User: What chemical problem does this site pose for a nanobody? The target is an HPt domain-containing protein from Planctomycetota.

Target: MTATTVATGPIYSTFGDDPDMGELVDMFVGEIPDRIAALEAQFAEGDLTRLGQTAHQLKGAAGSYGFPCVTPVAARVEAAAKGNEPEDRVREALDELVAMCGRMRAGAGQ

Starting nanobody: DVQLVESGGGLVQPGGSLRLSCAASESISGFKFLAWYRQGPGEQRELVAVISRSGSTSYADSVKGRFTISRDNAKNMVYLLMSNLRPEDTAVYYCNRVKGEPWGQGTQVTVSS

This is the structural model for those sequences.
């Protein structure tokens, strides 16, 4: 396995340089802190139903705004919450999602 | 307020196609972004497709390659052509401006074998 690919840097939308869609991406990326705060609060409250619903919405939105790498990670949180998986498994999935969301950036990259 | 009325839903078999329509009460030519959303049983409403004023489109990953959003500014219509439908596409479908309100009644799509 080659290890030359950096996997921890900023994540940009596939639409970031589209003159129309860039505005929509800017809006979405700007909302991400609020969505993270909601996910964390719902987990802390033990509200797995709402956590699953919030992850579901993020899963759909991420793909639509050109962040396909977020989709499977949001789906994992959704599945863990809806399946009533152990709290540590839900936390692990949520940690991965939150970390990935923290890397999201508006713009076209570079 | 702009009213958006969805129609064209129905019962289809897996692999089938439907074309949803959305009629606006006002000219849509100035709206920057129009979208289709869906809400499946027990789910929150999720974004499915977006179209910009210039015709740029985007799609949720679950529908890419199967769904096509379009707009007809002259007729004040937004469309969603759905192909190769799957049971997981079963939902009430809504159209709206991105971040718009209020929501219409939606149109039910049921994909059942």
């Amino acid at each position: 396995m080659t290890a030359t690919t950096v996997a921890t840097g900023p994540i940009y939308s596939t639409f970031g340089d589209d003159p129309d869609m860039g505005e929509l991406v800017d809006m979405f990326v700007g909302e991400i802190p609020d969505r993270i705060a909601a996910l964390e609060a719902q987990f802390a409250e033990g509200d797995l139903t709402r956590l699953g619903q919030t992850a579901h919405q993020l899963k759909g939105a991420a793909g639509s705004y050109g962040f396909p790498c977020v989709t499977p990670v949001a789906a994992r949180v959704e599945a863990a919450a809806k399946g009533n998986e152990p709290e540590d498994r839900v936390r692990e999935a949520l940690d991965e999602l939150v970390a990935m969301c923290g890397r999201m950036r508006a713009g076209a990259g570079q | 307020d702009v009213q958006l009325v969805e129609s064209g839903g129905g019962l289809v078999q897996p692999g089938g196609s439907l074309r949803l329509s959305c009629a606006a009460s006002e000219s849509i030519s100035g709206f920057k972004f129009l979208a289709w959303y869906r809400q499946g049983p027990g789910e929150q409403r999720e974004l499915v497709a977006v179209i910009s004023r210039s015709g740029s489109t985007s799609y949720a990953d679950s529908v890419k390659g199967r769904f096509t959003i379009s707009r007809d500014n002259a007729k004040n219509m937004v469309y969603l052509l759905m192909s190769n439908l799957r049971p997981e596409d079963t939902a009430v479908y809504y159209c709206n401006r991105v971040k718009g309100e209020p929501w219409g009644q939606g149109t039910q799509v049921t994909v059942s074998s």

Advisor: The mostly helical site mixes hydrophobic residues (Phe15, Met21, Leu24, Met27, Tyr65) with acidic ones (Asp18, Asp20, Glu23, Glu31). A binder must cover the former without stranding the latter away from water or polar partners. All structures and outcomes here are computed with a model, not measured. Nanobody numbering is sequential along the chain.

User: What does S58N do in the nanobody's CDR2?

Advisor: Ser58 touches target Phe15 and hydrogen-bonds to the backbone of target Ser64. The candidate ranks lower than the start. Asn58 adds a bond to the target's Gly63 backbone, but its extra bulk may fit poorly.

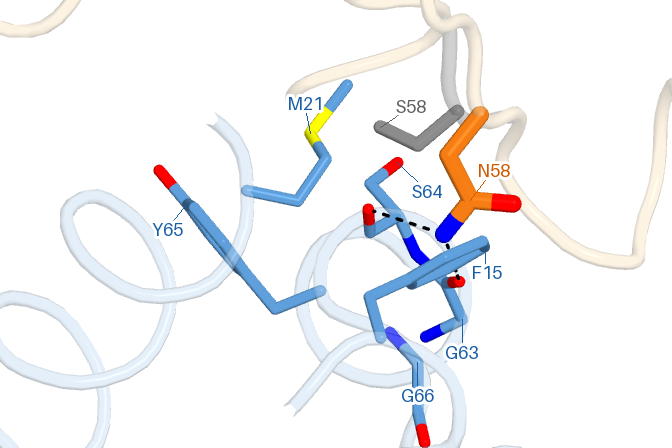
S58N near target Phe15, Gly63 and Ser64, with the old side chain gray, the new one orange and target residues blue. Dashes in these pictures mark polar contacts in a single prediction; the description keeps to bonds found in a majority of the models.

User: What about S54G, Y59G and K99R together?

Advisor: In CDR2, Ser54 hydrogen-bonds to target Asp20 and Tyr59 grazes target Gly63 and Ser64. In CDR3, Lys99 touches target Met27 and forms a salt bridge with Glu31. The set is predicted to be neutral and is not kept. Gly54 binds Asp20 through its backbone and Arg99 retains the bridge, so little seems to change.

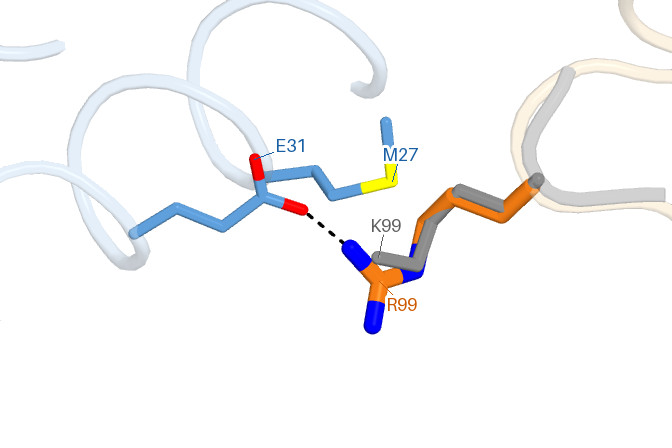
K99R beside target Met27 and Glu31.

User: And F33G with Y59H?

Advisor: Phe33, in CDR1, rests against target Asp20, Glu23 and Leu24, while Tyr59 makes only light contact. This candidate ranks higher and becomes the best design so far. Gly33 just brushes target Leu24, and His59 skims Ser64. Framework residues Gly42 and Glu46 gain hydrogen bonds to target Gln53 and His56, suggesting a reseated nanobody, though neither mutation can be credited yet.

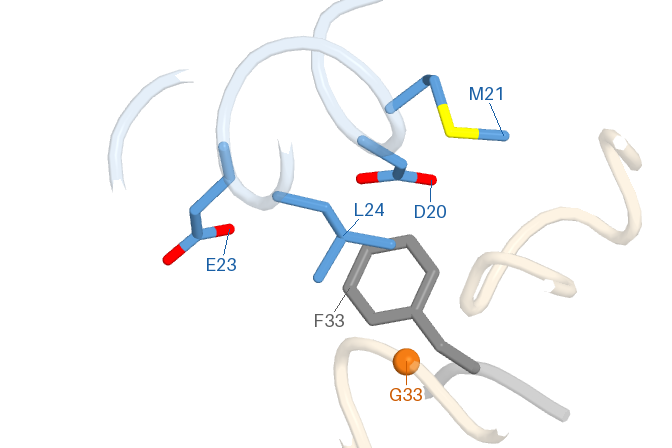
F33G facing target Asp20, Glu23 and Leu24.

User: From there, how do S56Y and V98W fare?

Advisor: Ser56, in CDR2, hydrogen-bonds to target Asp18, and Val98, in CDR3, contacts target Leu24 and Met27. The pair is predicted to be severely damaging, leaving no reliable binding mode. Either aromatic ring could be too large.

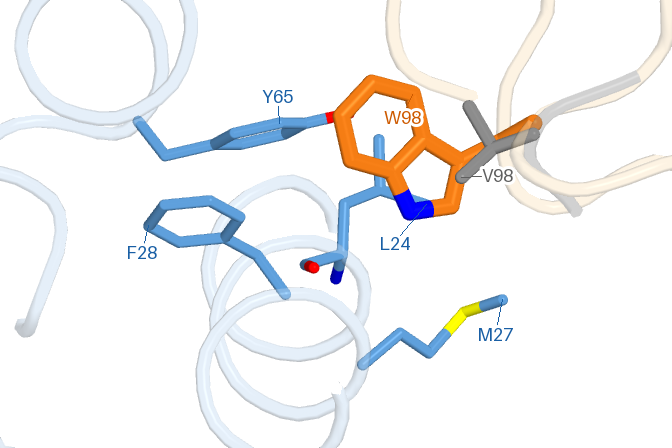
V98W laid onto the earlier pose, near target Leu24, Met27, Phe28 and Tyr65.

User: What of S56W with S58D?

Advisor: These serines bond to target Asp18 and the Ser64 backbone, respectively. The candidate ranks far lower, and its placement is uncertain. Bulk at 56, charge at 58, or both could be responsible.

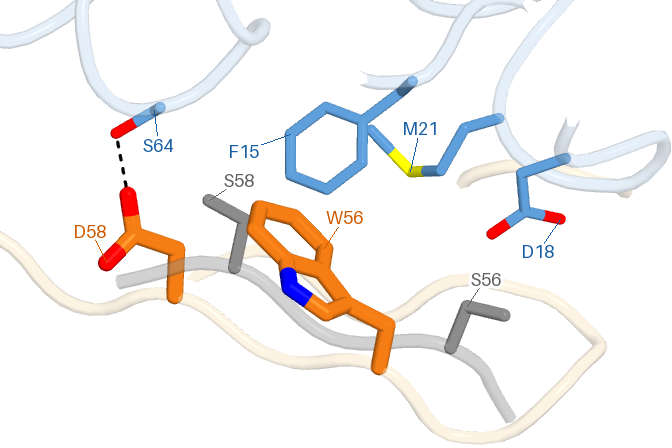
S56W and S58D with target Phe15, Asp18, Met21 and Ser64.

User: And S58D alone?

Advisor: Ser58 lies between target Phe15 and the Ser64 backbone. Replacing it is predicted to be strongly deleterious, again without a trustworthy complex. Aspartate probably shares asparagine's size problem while also burying a charge.

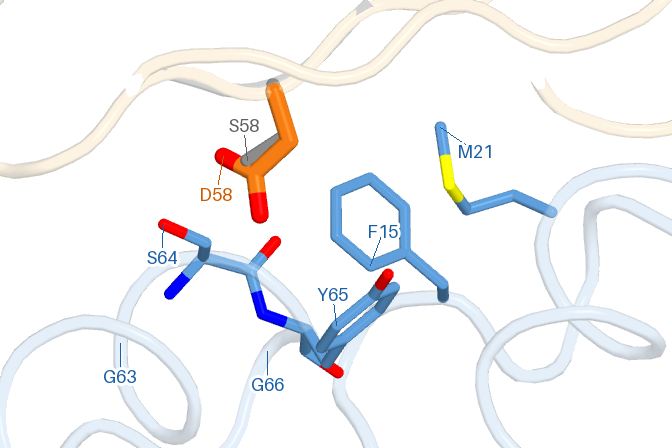
S58D laid onto the earlier pose, near target Phe15, Gly63 and Ser64.

User: What happens with G33L?

Advisor: Gly33 hardly reaches target Leu24. The mutation is expected to reduce affinity sharply. Leu33 meets target Glu23 and Leu24, but the nanobody shifts and its framework loses backbone hydrogen bonds to target Gln53 and Gln57. A side chain here may lever the wider interface out of position.

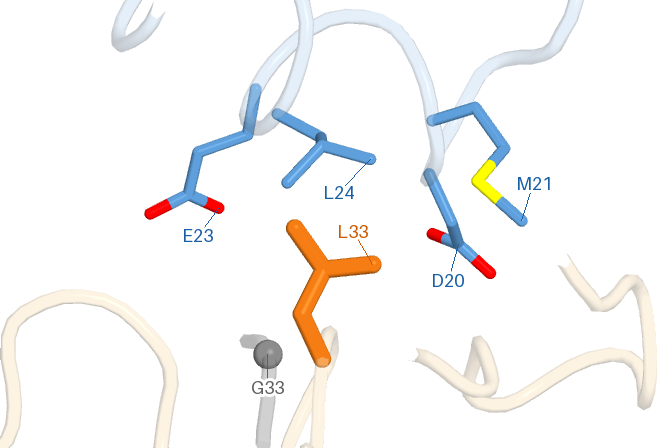
G33L near target Glu23 and Leu24.

User: And G33F, keeping His59?

Advisor: Again, Gly33 offers only a faint touch on target Leu24. The candidate is inferior by the score. Phe33 regains its old contacts, but nanobody Gly42 loses its bond to target Gln53. This isolates glycine as helpful, although the contacts don't explain why leucine costs more than phenylalanine.

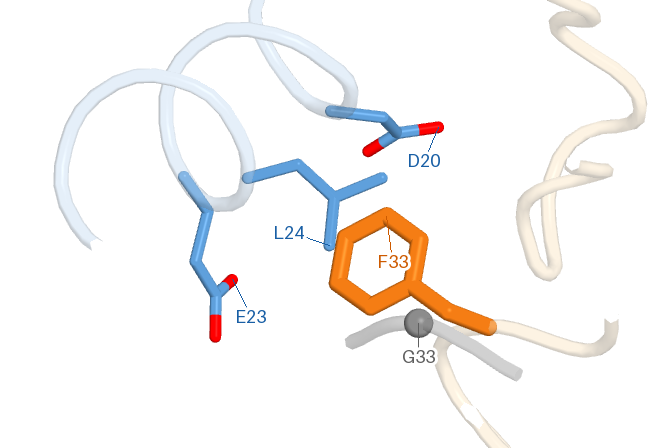
G33F against target Asp20, Glu23 and Leu24.

User: How does the charge reversal K99D fare?

Advisor: Lys99 lies against target Met27 and Glu31. The mutation is predicted to be tolerated, with no real gain, so lysine stays. Asp99 keeps only the Met27 contact, suggesting that pairing with Glu31 contributes little.

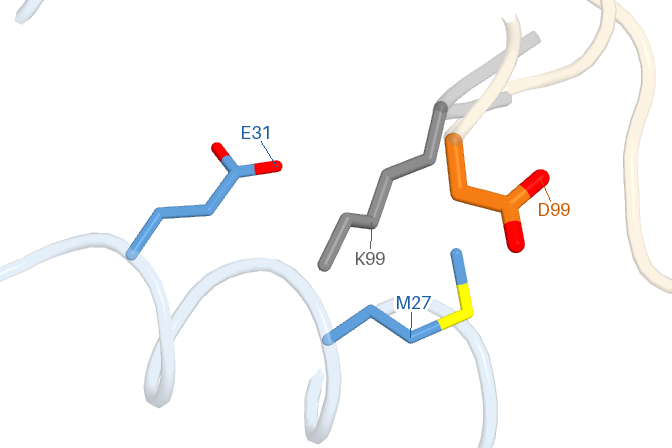
K99D beside target Met27 and Glu31.

User: What about S56A?

Advisor: Ser56 offers its hydroxyl to target Asp18. The candidate ranks far lower, with no dependable docking. Alanine removes only that hydroxyl, so the hydrogen bond is probably an anchor.

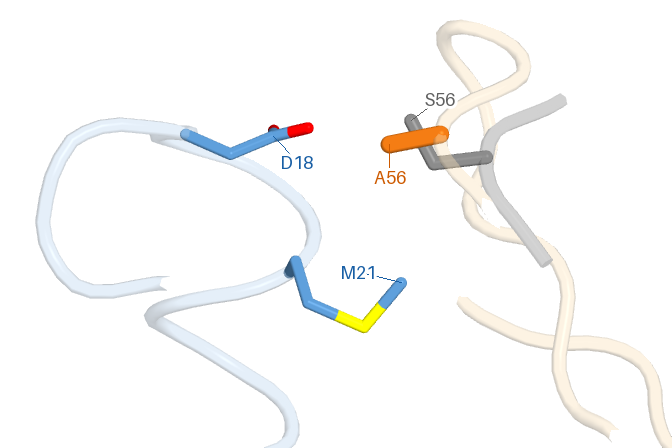
S56A near target Asp18 and Met21.

User: And V50M in CDR2?

Advisor: Val50 sits against target Met21. The mutation is expected to reduce affinity. Met50 also reaches target Tyr65, but a long, flexible chain may fit less neatly than compact valine.

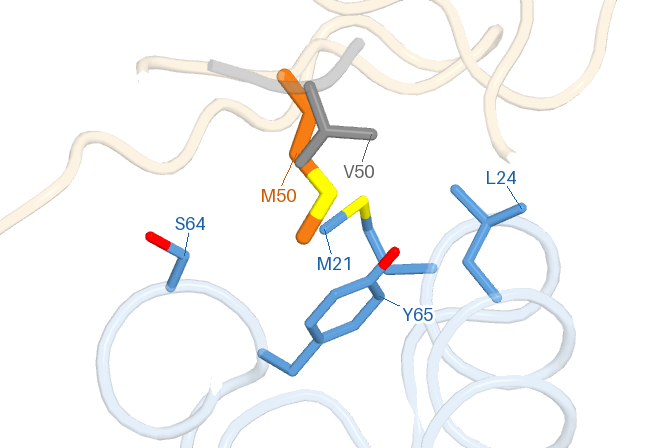
V50M among target Met21, Leu24, Ser64 and Tyr65.

User: What does S56H do?

Advisor: It replaces the hydroxyl bonded to target Asp18. The change is predicted to be highly damaging, and the binding mode is unresolved. Histidine can donate a hydrogen bond, but presumably lacks the right size and geometry.

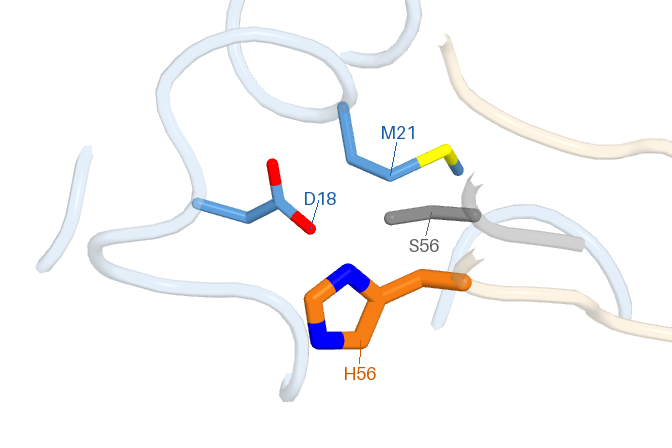
S56H near target Asp18 and Met21.

User: Consider G33E, R53Y and S54R together.

Advisor: Gly33 skims target Leu24. In CDR2, Arg53 grazes target Asp20, which Ser54 binds through backbone and side chain. The candidate is far inferior by the score and cannot be placed reliably. Glutamate near target acids, or crowding around Asp20, might explain it, but the effects are inseparable.

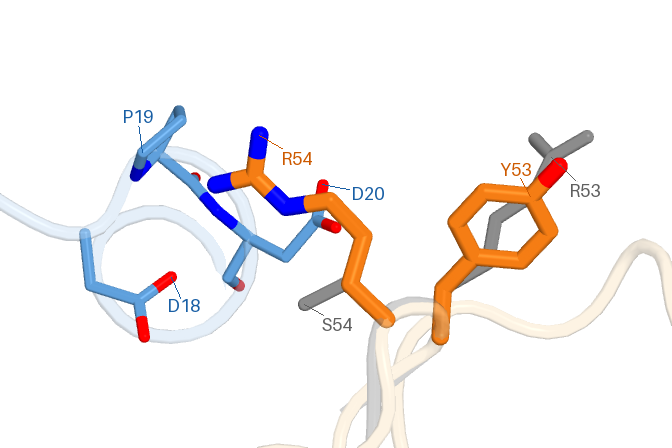
S54R and R53Y laid onto the earlier pose, near target Asp18, Pro19 and Asp20.

User: What about S58G?

Advisor: Ser58 still touches target Phe15 and bonds to the Ser64 backbone. The mutation is predicted to be advantageous, giving a new best design so far. Gly58 makes only light contacts, but nanobody Leu47 gains contact with target Ala61 and Ser64, and Val50 with Tyr65. Closer approach apparently outweighs the lost bond, consistent with the penalties for asparagine and aspartate.

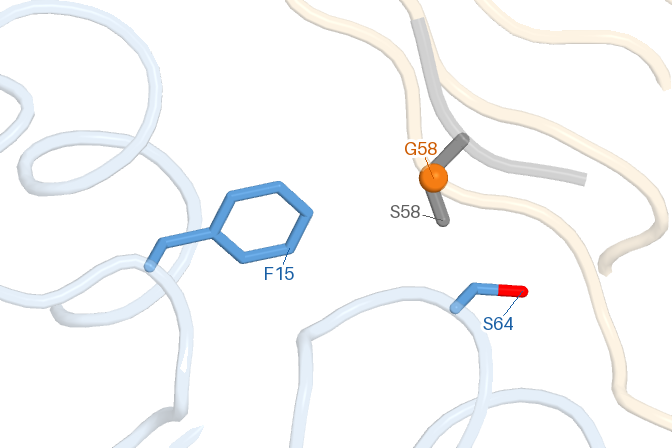
S58G beside target Phe15 and Ser64.

User: On that design, what does V98S do?

Advisor: Val98 leans on target Leu24. This candidate ranks lower. Ser98 scarcely reaches target Leu24 and Tyr65, probably leaving that hydrophobic patch poorly covered.

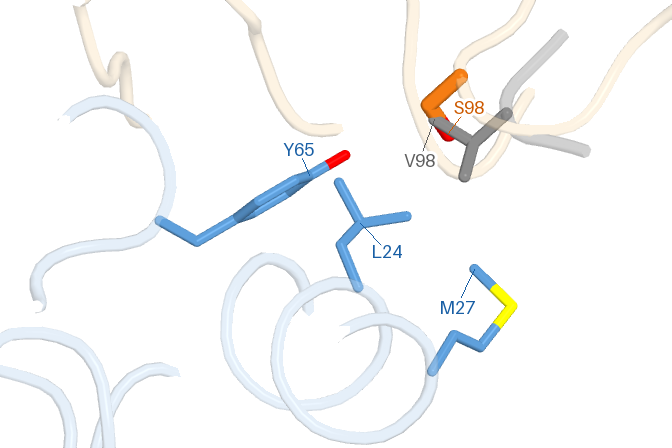
V98S near target Leu24, Met27 and Tyr65.

User: And G33F, H59Y and K99D together?

Advisor: Gly33 brushes target Leu24, His59 grazes Gly63 and Ser64, and Lys99 touches Met27 while bridging to Glu31. The combination is predicted to be deleterious. Tyr59 gains a backbone bond to target Ser64, but Asp99 approaches like-charged Glu31, and nanobody Val50 trades Met21 and Tyr65 for Leu24. Phe33, back against the target, is a plausible cause given its earlier solo result, though it is not isolated here.

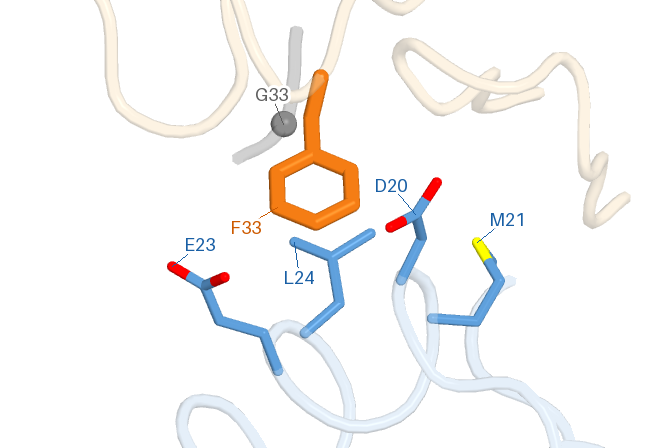
G33F against target Asp20, Met21, Glu23 and Leu24.

User: What about S56T, V98I and K99R?

Advisor: Ser56 bonds to target Asp18 and touches Met21, Val98 contacts Leu24, and Lys99 meets Met27 and Glu31. The trio is expected to enhance affinity and is kept. Thr56 preserves the Asp18 bond and also reaches target Phe15, Ile98 stays on Leu24, and Arg99 adds a bond to the Met27 backbone. These conservative changes may refine the fit, but none can take sole credit.

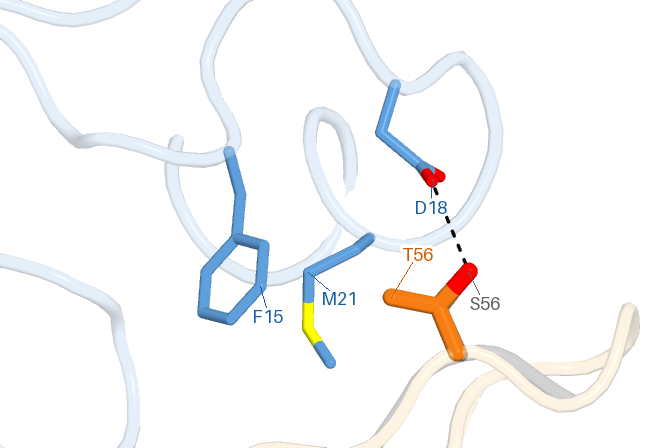
S56T with target Phe15, Asp18 and Met21.

User: Which design is best overall, and what does this target want?

Advisor: That candidate, carrying F33G, S56T, S58G, Y59H, V98I and K99R, ranks far higher than the start and has a confidently modelled interface.

Final nanobody: DVQLVESGGGLVQPGGSLRLSCAASESISGFKGLAWYRQGPGEQRELVAVISRSGTTGHADSVKGRFTISRDNAKNMVYLLMSNLRPEDTAVYYCNRIRGEPWGQGTQVTVSS

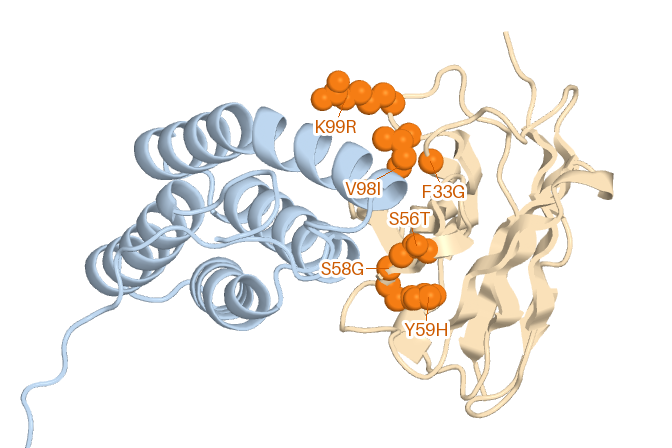
The final complex, with the target pale blue, the nanobody pale orange and side chains that differ from the start as orange spheres.

The predictions favor a small hydroxyl side chain at nanobody position 56 for target Asp18, and glycines at 33 and 58, which seem to let the surfaces settle together. They favor branched hydrophobic residues at 50, against target Met21 and Tyr65, and at 98, against Leu24. Position 99 is permissive about charge.

In the final model, nanobody Lys32, Arg53 and Ser54 also engage target Glu23 or Asp20, while framework Gly42, Arg45, Glu46, Leu47, Ala60 and Asp61 hold the target from Gln53 to Thr71. None of these is tested alone.

The predictions argue against large side chains at 33, asparagine or aspartate at 58, methionine at 50, serine at 98, and alanine or rings at 56. An added local contact appears unhelpful here when it disturbs the wider fit.